# Side-chain substitutions in a minibinder against an aminoglycoside acetyltransferase

Our target is aminoglycoside N(6')-acetyltransferase type 1, from Bacillota.

Target sequence: MKIRKAIAKDVDKIVLLALKLWPNHEFKELKSEFIDLLKNNKASLFLAELDNTPIGFAQCQLRFDYVEGTCSSPVGYLEGIFVEENFRNKHISKKLLTKCEQWAKEKGCVEFASDCEIQNKISIKVHKHLGFEETNRIVCFRKKLD

Starting binder: DERYESEEVYEYLRDFLIKNGFFIIRFVREGRYLVRHEDSEEILDIKSQYELAKYVSRWRREHHPGF

A model of the two together, with the target as the first chain:
């Protein structure tokens, strides 16, 4: 099993994995975003492979904007992580996250953050398994004016 | 908050807004930030880089899918 930084020829493989994480997106949309991401030195994609078969990925970036519950800027930020169901265990996901954390440390970060919807119980469990500490919950209100 | 006052934060916030469909009307470090999203007629008048960093954070949360 191998985990490495993605390159341009990996984009289609990663998009197929990403569509399982974000099924409401389209292939062309994600492909365009990941191509741009590979050119961005403030972002990174990591790919997990078993015998050249893609089994997982992680997307991370630097966040310079406000991040709830943090004390530094920029912070490393986990945008998404996915491992195929048959290969799910703490080991693969944690190895992918470790690559993201190492990348963020190399960029000068001392904190690594993420978020999910409060109703997403699976994601909450995944974040806890990955060692994230819950720092805050946000209740957002909006009143549209006529 | 001093952590959001750097030139690097300024450049990041400007680039983020441009990439996400904002028109820049005024964008002066240590001054005023007047921007408008292409889908709106409202001009946003943001008075500090810290407030801009918070606005971008909120916008991203509302428009980013998460996982």
């Amino acid at each position: 099993m191998k985990i490495r930084k993605a390159i341009a020829k990996d984009v289609d493989k990663i998009v197929l994995l990403a569509l399982k994480l974000w099924p409401n997106h389209e292939f062309k949309e994600l492909k365009s975003e990941f191509i741009d991401l590979l050119k961005n030195n403030k972002a990174s994609l990591f790919l997990a492979e078993l015998d050249n078969t893609p089994i997982g990925f992680a997307q991370c970036q630097l966040r310079f904007d406000y991040v709830e519950g943090t004390c530094s800027s920029p912070v490393g930020y986990l945008e998404g992580i996915f491992v195929e169901e048959n290969f799910r265990n703490k080991h693969i996901s944690k190895k992918l996250l470790t690559k993201c954390e190492q990348w963020a440390k190399e960029k000068g970060c001392v904190e690594f953050a993420s978020d999910c919807e409060i109703q997403n119980k699976i994601s909450i469990k995944v974040h806890k398994h990955l060692g994230f500490e819950e720092t805050n919950r946000i209740v957002c209100f909006r009143k549209k004016l006529d | 908050d001093e952590r959001y006052e750097s030139e690097e934060v300024y450049e990041y916030l400007r680039d983020f807004l441009i990439k996400n469909g904002f028109f820049i009307i005024r964008f002066v470090r240590e001054g005023r930030y007047l921007v408008r999203h292409e889908d709106s007629e409202e001009i946003l008048d943001i008075k500090s880089q810290y407030e801009l960093a918070k606005y971008v954070s909120r916008w991203r949360r509302e428009h980013h899918p998460g996982f």

Every structure here, and every gain, loss or tie, is a computed estimate rather than a measurement.

## 1. Lys54Gln

We begin in the binder's second helix with Lys54Gln, which scores far below the starting design, our first reference. Lys54 rests against target Tyr66, and with glutamine the binder cannot be placed confidently. Lysine's long, positively charged side chain may suit that aromatic ring.

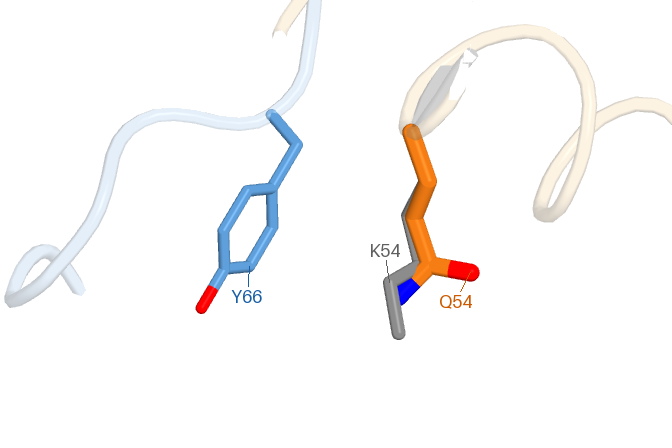
Lys54Gln beside target Tyr66, with the old side chain gray, the new one orange and the target blue. Dashes in these pictures mark polar contacts in a single prediction; only those that persist from model to model count as bonds in the text.

## 2. Ser57Arg

Ser57Arg, in the same helix, is predicted to bind worse. Like serine, arginine hydrogen-bonds to the backbone of target Tyr66, and it adds bonds to target Glu68 and Tyr77. But it also brings positive charge near target Arg63, which may outweigh those additions.

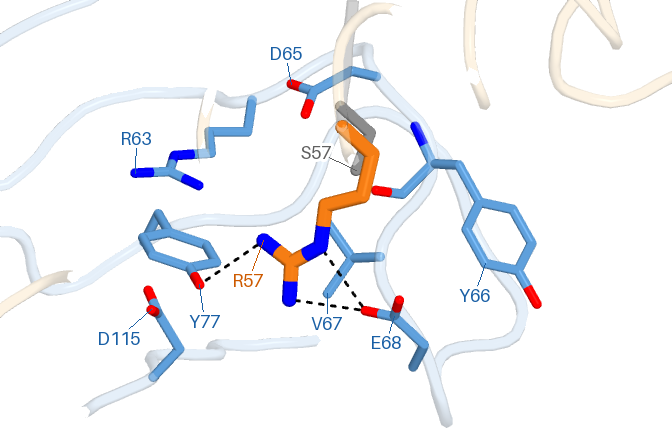
Ser57Arg among target Arg63, Tyr66, Glu68 and Tyr77.

## 3. His64Arg

His64Arg, in the binder's C-terminal tail, scores above the reference and is carried forward. Histidine's hydrogen bond to target Glu79 gives way to a salt bridge with target Glu33. A longer, reliably positive side chain plausibly suits this acidic neighbourhood.

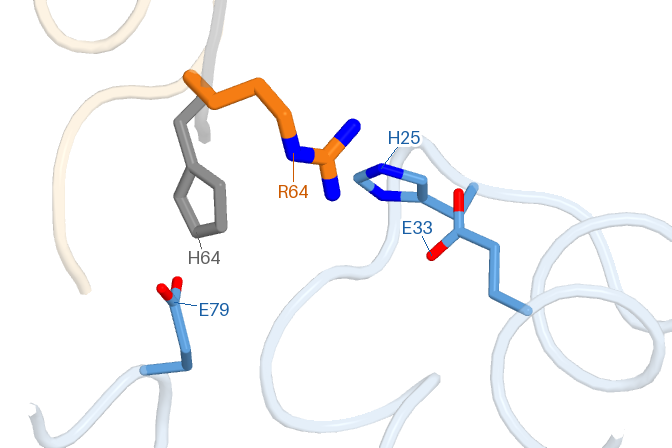
His64Arg with target His25, Glu33 and Glu79.

## 4. Glu8Ser

In the first helix, Glu8Ser scores below the reference. Glutamate lies against target Phe64, which serine hardly reaches. The likely lesson is that a charged side chain can be useful for the packing its carbons provide.

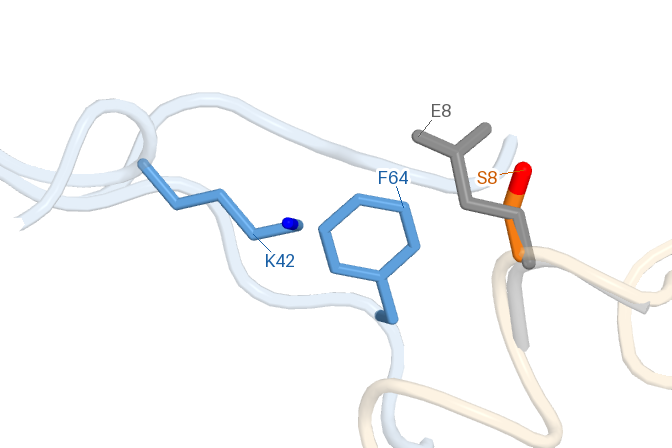
Glu8Ser near target Lys42 and Phe64.

## 5. Gly66Thr

Back in the tail, Gly66Thr is predicted to bind better and becomes the reference. This residue's backbone hydrogen bond moves from target Asp115 to Trp22, and binder Pro65 settles against target Trp22 and His25. Binder Arg64 trades target Glu33 for Glu79 and Asp115. Threonine is less flexible than glycine, so it may help by shaping the tail.

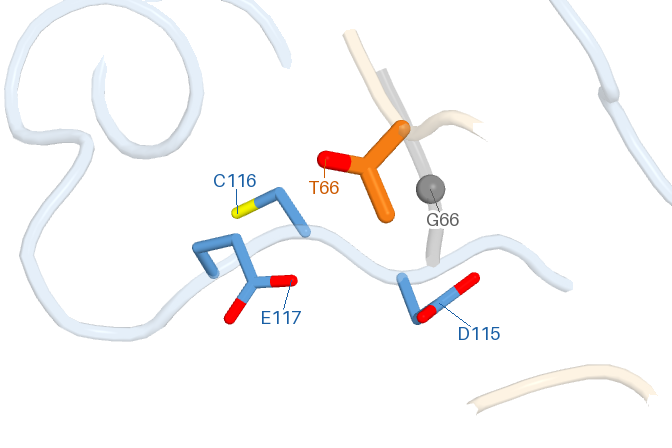
Gly66Thr beside target Asp115, Cys116 and Glu117.

## 6. Lys54Asn, Arg60Leu and Arg64Tyr

Together, Lys54Asn, Arg60Leu and Arg64Tyr score far below the reference, with no reliable placement. The variant replaces the lysine beside target Tyr66 and two arginines that form salt bridges with target Glu79. Lost positive charge is a plausible cause, but we cannot single out one substitution.

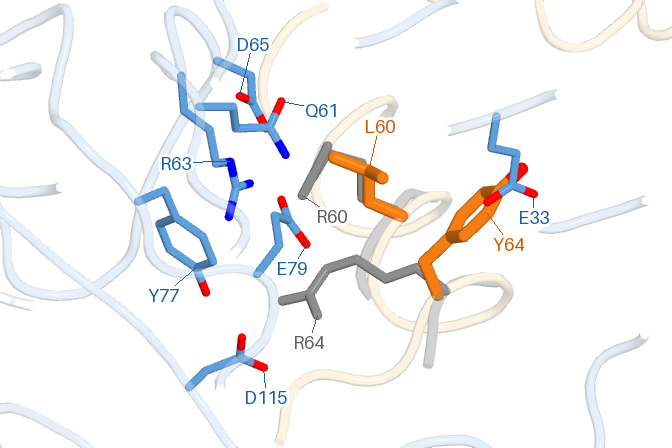
Arg60Leu and Arg64Tyr, laid onto the reference pose, near target Arg63, Glu79 and Asp115.

## 7. Tyr4Trp, Pro65Ser and Phe67His

Changing both ends of the binder with Tyr4Trp, Pro65Ser and Phe67His makes predicted binding much worse. Tryptophan still touches target Asp65 and Tyr66 but loses Ser73, and serine only grazes target His25. Histidine finds no stable partner, whereas Phe67 nestles among target Leu21, Leu78 and Ile81. Any of these losses could contribute.

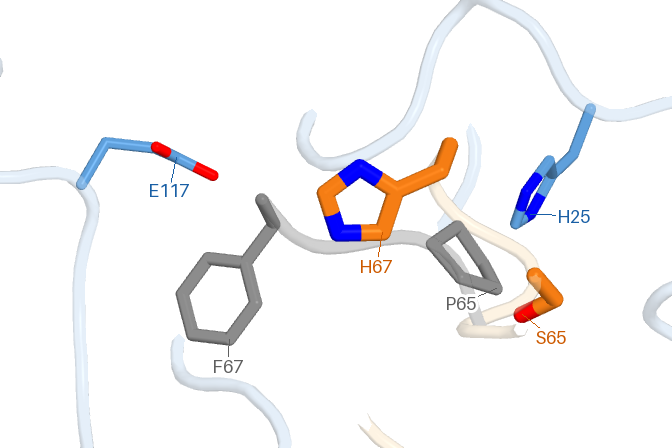
Phe67His and Pro65Ser near target His25 and Glu117, with the old binder laid onto the new pose.

## 8. Phe67Asn

Phe67Asn, on its own, scores far below the reference. Asparagine hydrogen-bonds to target Asp115 and Asn120 but gives up phenylalanine's largely hydrophobic site, and binder Arg60 loses its salt bridge to target Glu79. The new polar contacts apparently do not repay those losses.

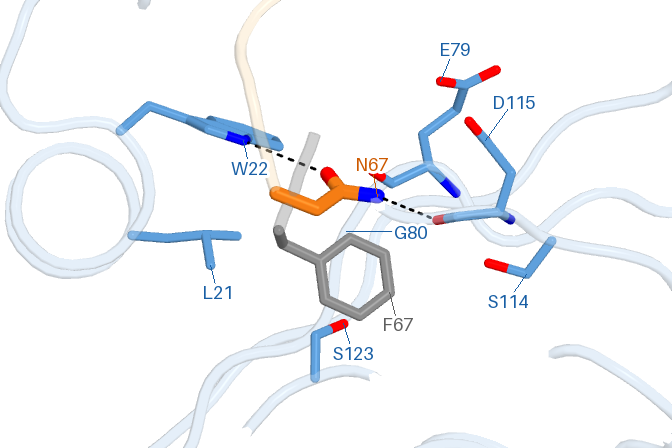
Phe67Asn among target Leu21, Glu79, Asp115 and Ser123.

## 9. Arg3Asn, Tyr50Arg and Arg64Lys

The variant with Arg3Asn, Tyr50Arg and Arg64Lys is predicted to bind worse. At the binder's N-terminus, asparagine bonds to the backbone of target Cys71 instead of Thr70. Position 50, in the second helix, loses a faint contact with target Tyr66, and Lys64 keeps none of arginine's partners despite its similar charge. Their separate costs are unknown.

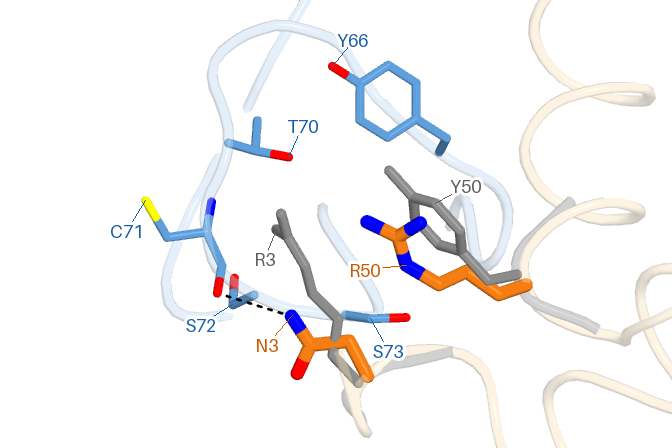
Arg3Asn and Tyr50Arg with target Tyr66 and Thr70 through Ser73.

## 10. Ile18Glu, Pro65Arg and Phe67Thr

The variant with Ile18Glu, Pro65Arg and Phe67Thr scores above the reference, and all three are kept. Arg65 retains proline's packing against target Trp22 and His25, reaches Leu30, and adds a salt bridge to Glu33 and a hydrogen bond to Gln59. Thr67 leaves phenylalanine's site and only brushes the target, while position 18, in the first helix, has no lasting contact before or after. Arg65 may compensate for the lost ring, though no variant isolates it.

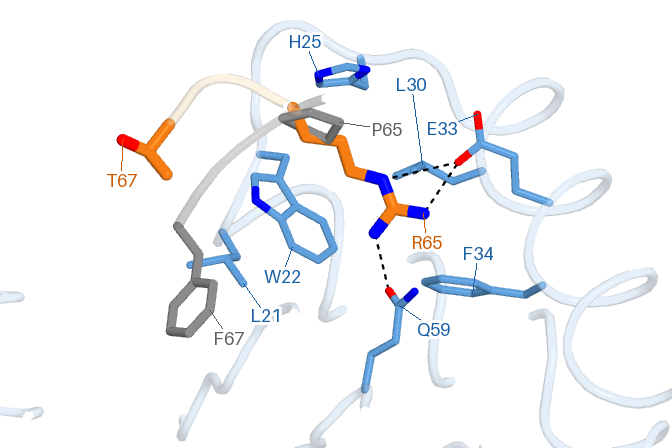
Phe67Thr and Pro65Arg near target Trp22, His25, Glu33 and Gln59, with the old binder laid onto the new pose.

## 11. Tyr4Ile

With Tyr4Ile, predicted binding is much worse. Tyrosine lies against target Asp65, Tyr66 and Ser73, and isoleucine holds none of them. Neighbouring binder Arg3 also loses hydrogen bonds to the target backbone, suggesting that the ring helps position the N-terminal loop.

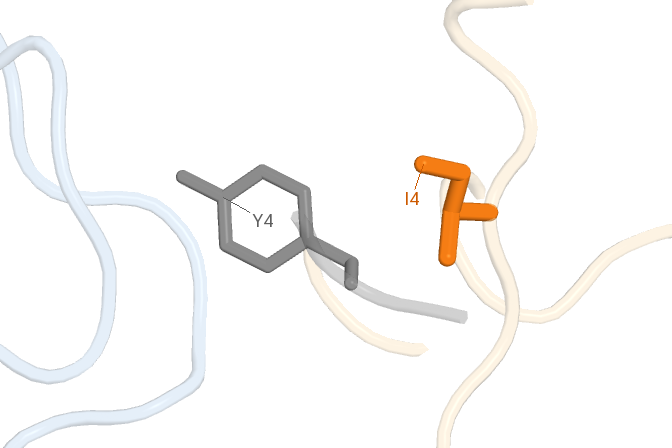
Tyr4Ile, with the old binder laid onto the new pose and no target residue close enough to draw.

## 12. Tyr12Met

Tyr12Met, in the first helix, scores far below the reference and yields no trustworthy complex. Tyrosine packs against target Phe64 and Asp65 and hydrogen-bonds to the latter. Methionine offers neither ring nor hydroxyl, and either could matter.

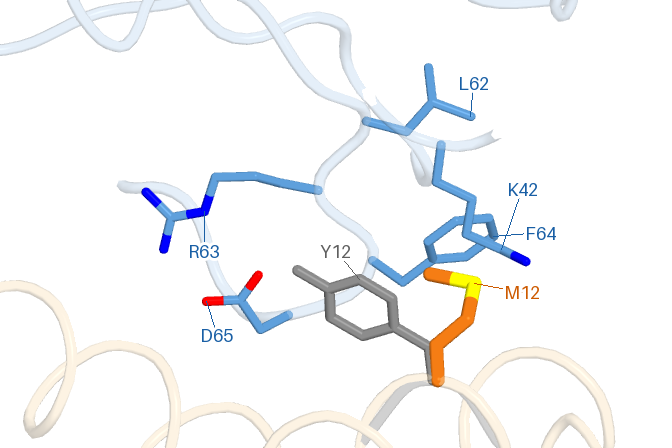
Tyr12Met, laid onto the reference pose, beside target Arg63, Phe64 and Asp65.

## 13. Lys54Val

Lys54Val is predicted to bind far worse. Valine touches target Tyr66 as lysine does, so the contacts alone do not explain this. As with glutamine, the missing reach or charge may be responsible.

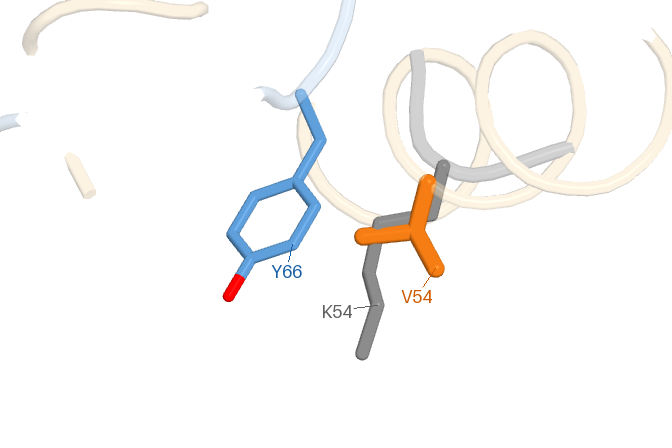
Lys54Val beside target Tyr66.

## 14. Val9Phe

Val9Phe, in the first helix, scores above the reference and is carried forward. Both side chains meet target Phe64, but a second aromatic ring may cover it more fully. Binder Tyr12 also gains contact with target Arg63, while binder Tyr4 loses target Asp65 and Tyr66.

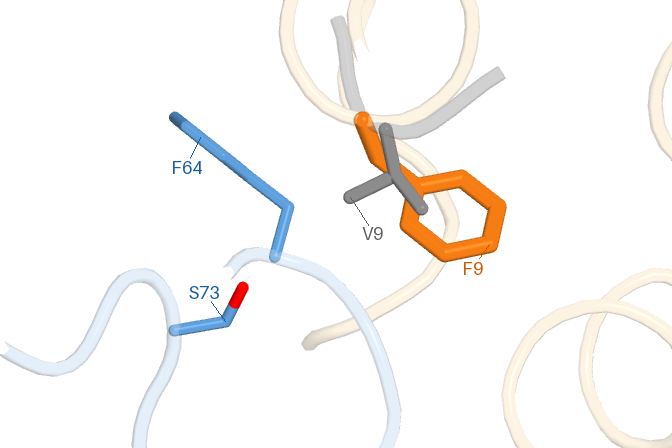
Val9Phe with target Phe64 and Ser73.

## 15. Arg3Glu, Glu8Gly and Tyr50Phe

Combining Arg3Glu, Glu8Gly and Tyr50Phe puts the score far below the reference and leaves the placement uncertain. The charge facing target Thr70 through Ser73 is reversed, glycine removes packing against target Phe64 and may loosen the helix, and position 50 loses a hydroxyl. We cannot separate these effects.

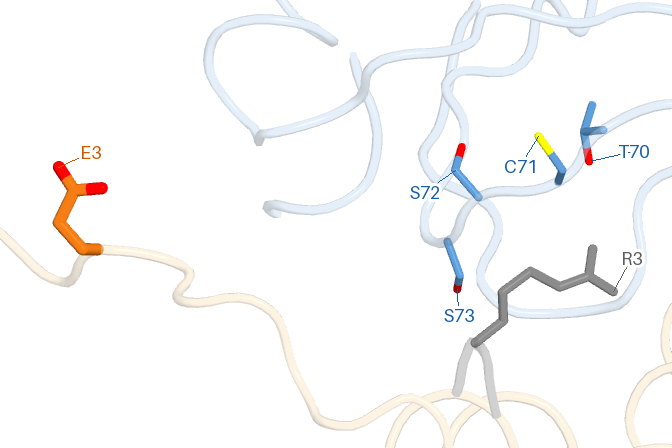
Arg3Glu, laid onto the reference pose, beside target Thr70 through Ser73.

## 16. Arg3Ser, Tyr12Leu and Ser57Asn

Arg3Ser, Tyr12Leu and Ser57Asn together are predicted to bind much worse, and no dependable arrangement emerges. The original side chains hydrogen-bond to target Thr70, Asp65 and Tyr66, respectively, so this variant probably disturbs several holds on one target loop.

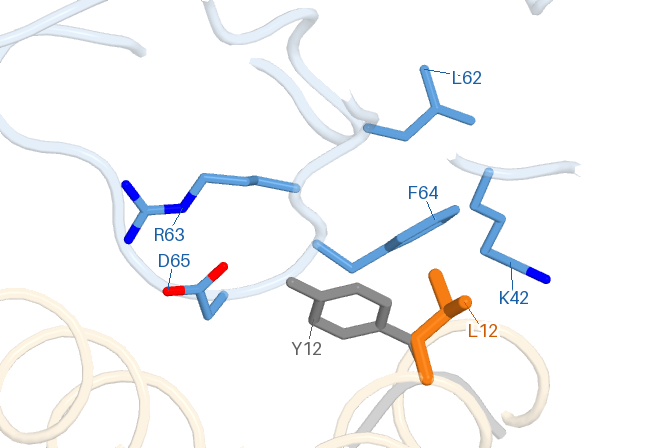
Tyr12Leu, laid onto the reference pose, near target Arg63, Phe64 and Asp65.

## 17. Arg3Asp

Alone, Arg3Asp scores far below the reference. Arginine runs along target Thr70 through Ser73, whereas the short, negative aspartate touches only Ser73. Binder Tyr12 also loses packing against target Asp65. Both length and charge could be involved.

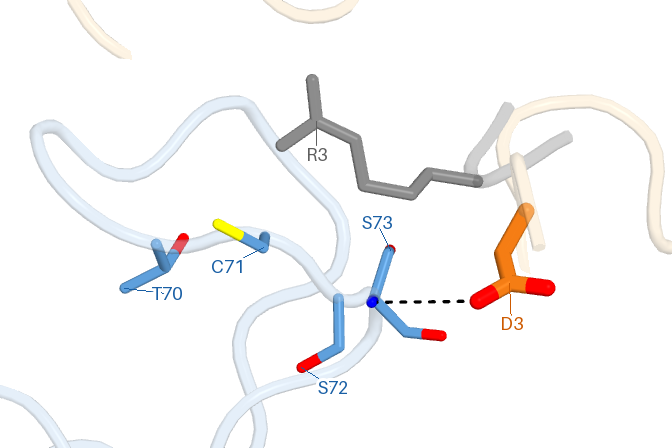
Arg3Asp beside target Thr70, Cys71, Ser72 and Ser73.

## 18. Lys54Arg

Lys54Arg scores about level with the reference, so lysine stays. Arginine likewise leans on target Tyr66. Set beside glutamine and valine, this suggests a preference for a long, positive side chain, perhaps through attraction to the aromatic ring.

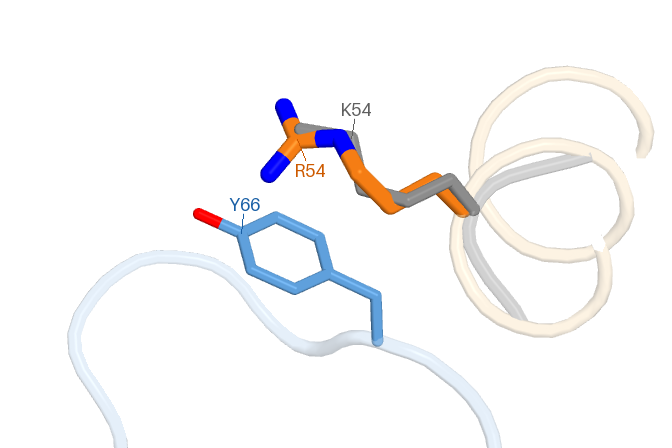
Lys54Arg beside target Tyr66.

## What this target wants from a binder

The best design carries Val9Phe, Ile18Glu, His64Arg, Pro65Arg, Gly66Thr and Phe67Thr. It scores far above the start, with a confidently predicted interface.

Final binder: DERYESEEFYEYLRDFLEKNGFFIIRFVREGRYLVRHEDSEEILDIKSQYELAKYVSRWRREHRRTT

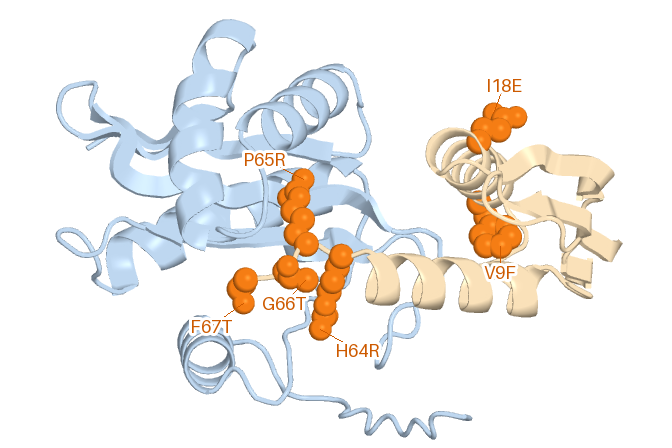
The final complex, with the target pale blue, the binder pale orange and the substituted side chains as orange spheres.

The predictions favor a firm hold on the target stretch from Phe64 to Ser73. Around target Phe64 and Asp65, that means binder Phe9, Tyr12 and the reach of Glu8. At target Tyr66, they favor lysine or arginine at binder position 54, and serine over arginine at 57. Binder Arg3 follows the far end of that stretch. Tyrosine is preferred to isoleucine at binder position 4, although its contacts fade in the final model.

In the binder's tail, the predictions favor Arg64 near the target's acidic residues and threonine over glycine at 66. Arg65, facing target Glu33, is supported only as part of a combination, which is also the only setting where losing Phe67 is tolerated.

They disfavor acidic residues at binder position 3, shorter neutral ones at 54, and replacing Tyr12. And as Ser57Arg shows us, extra contacts need not improve predicted binding.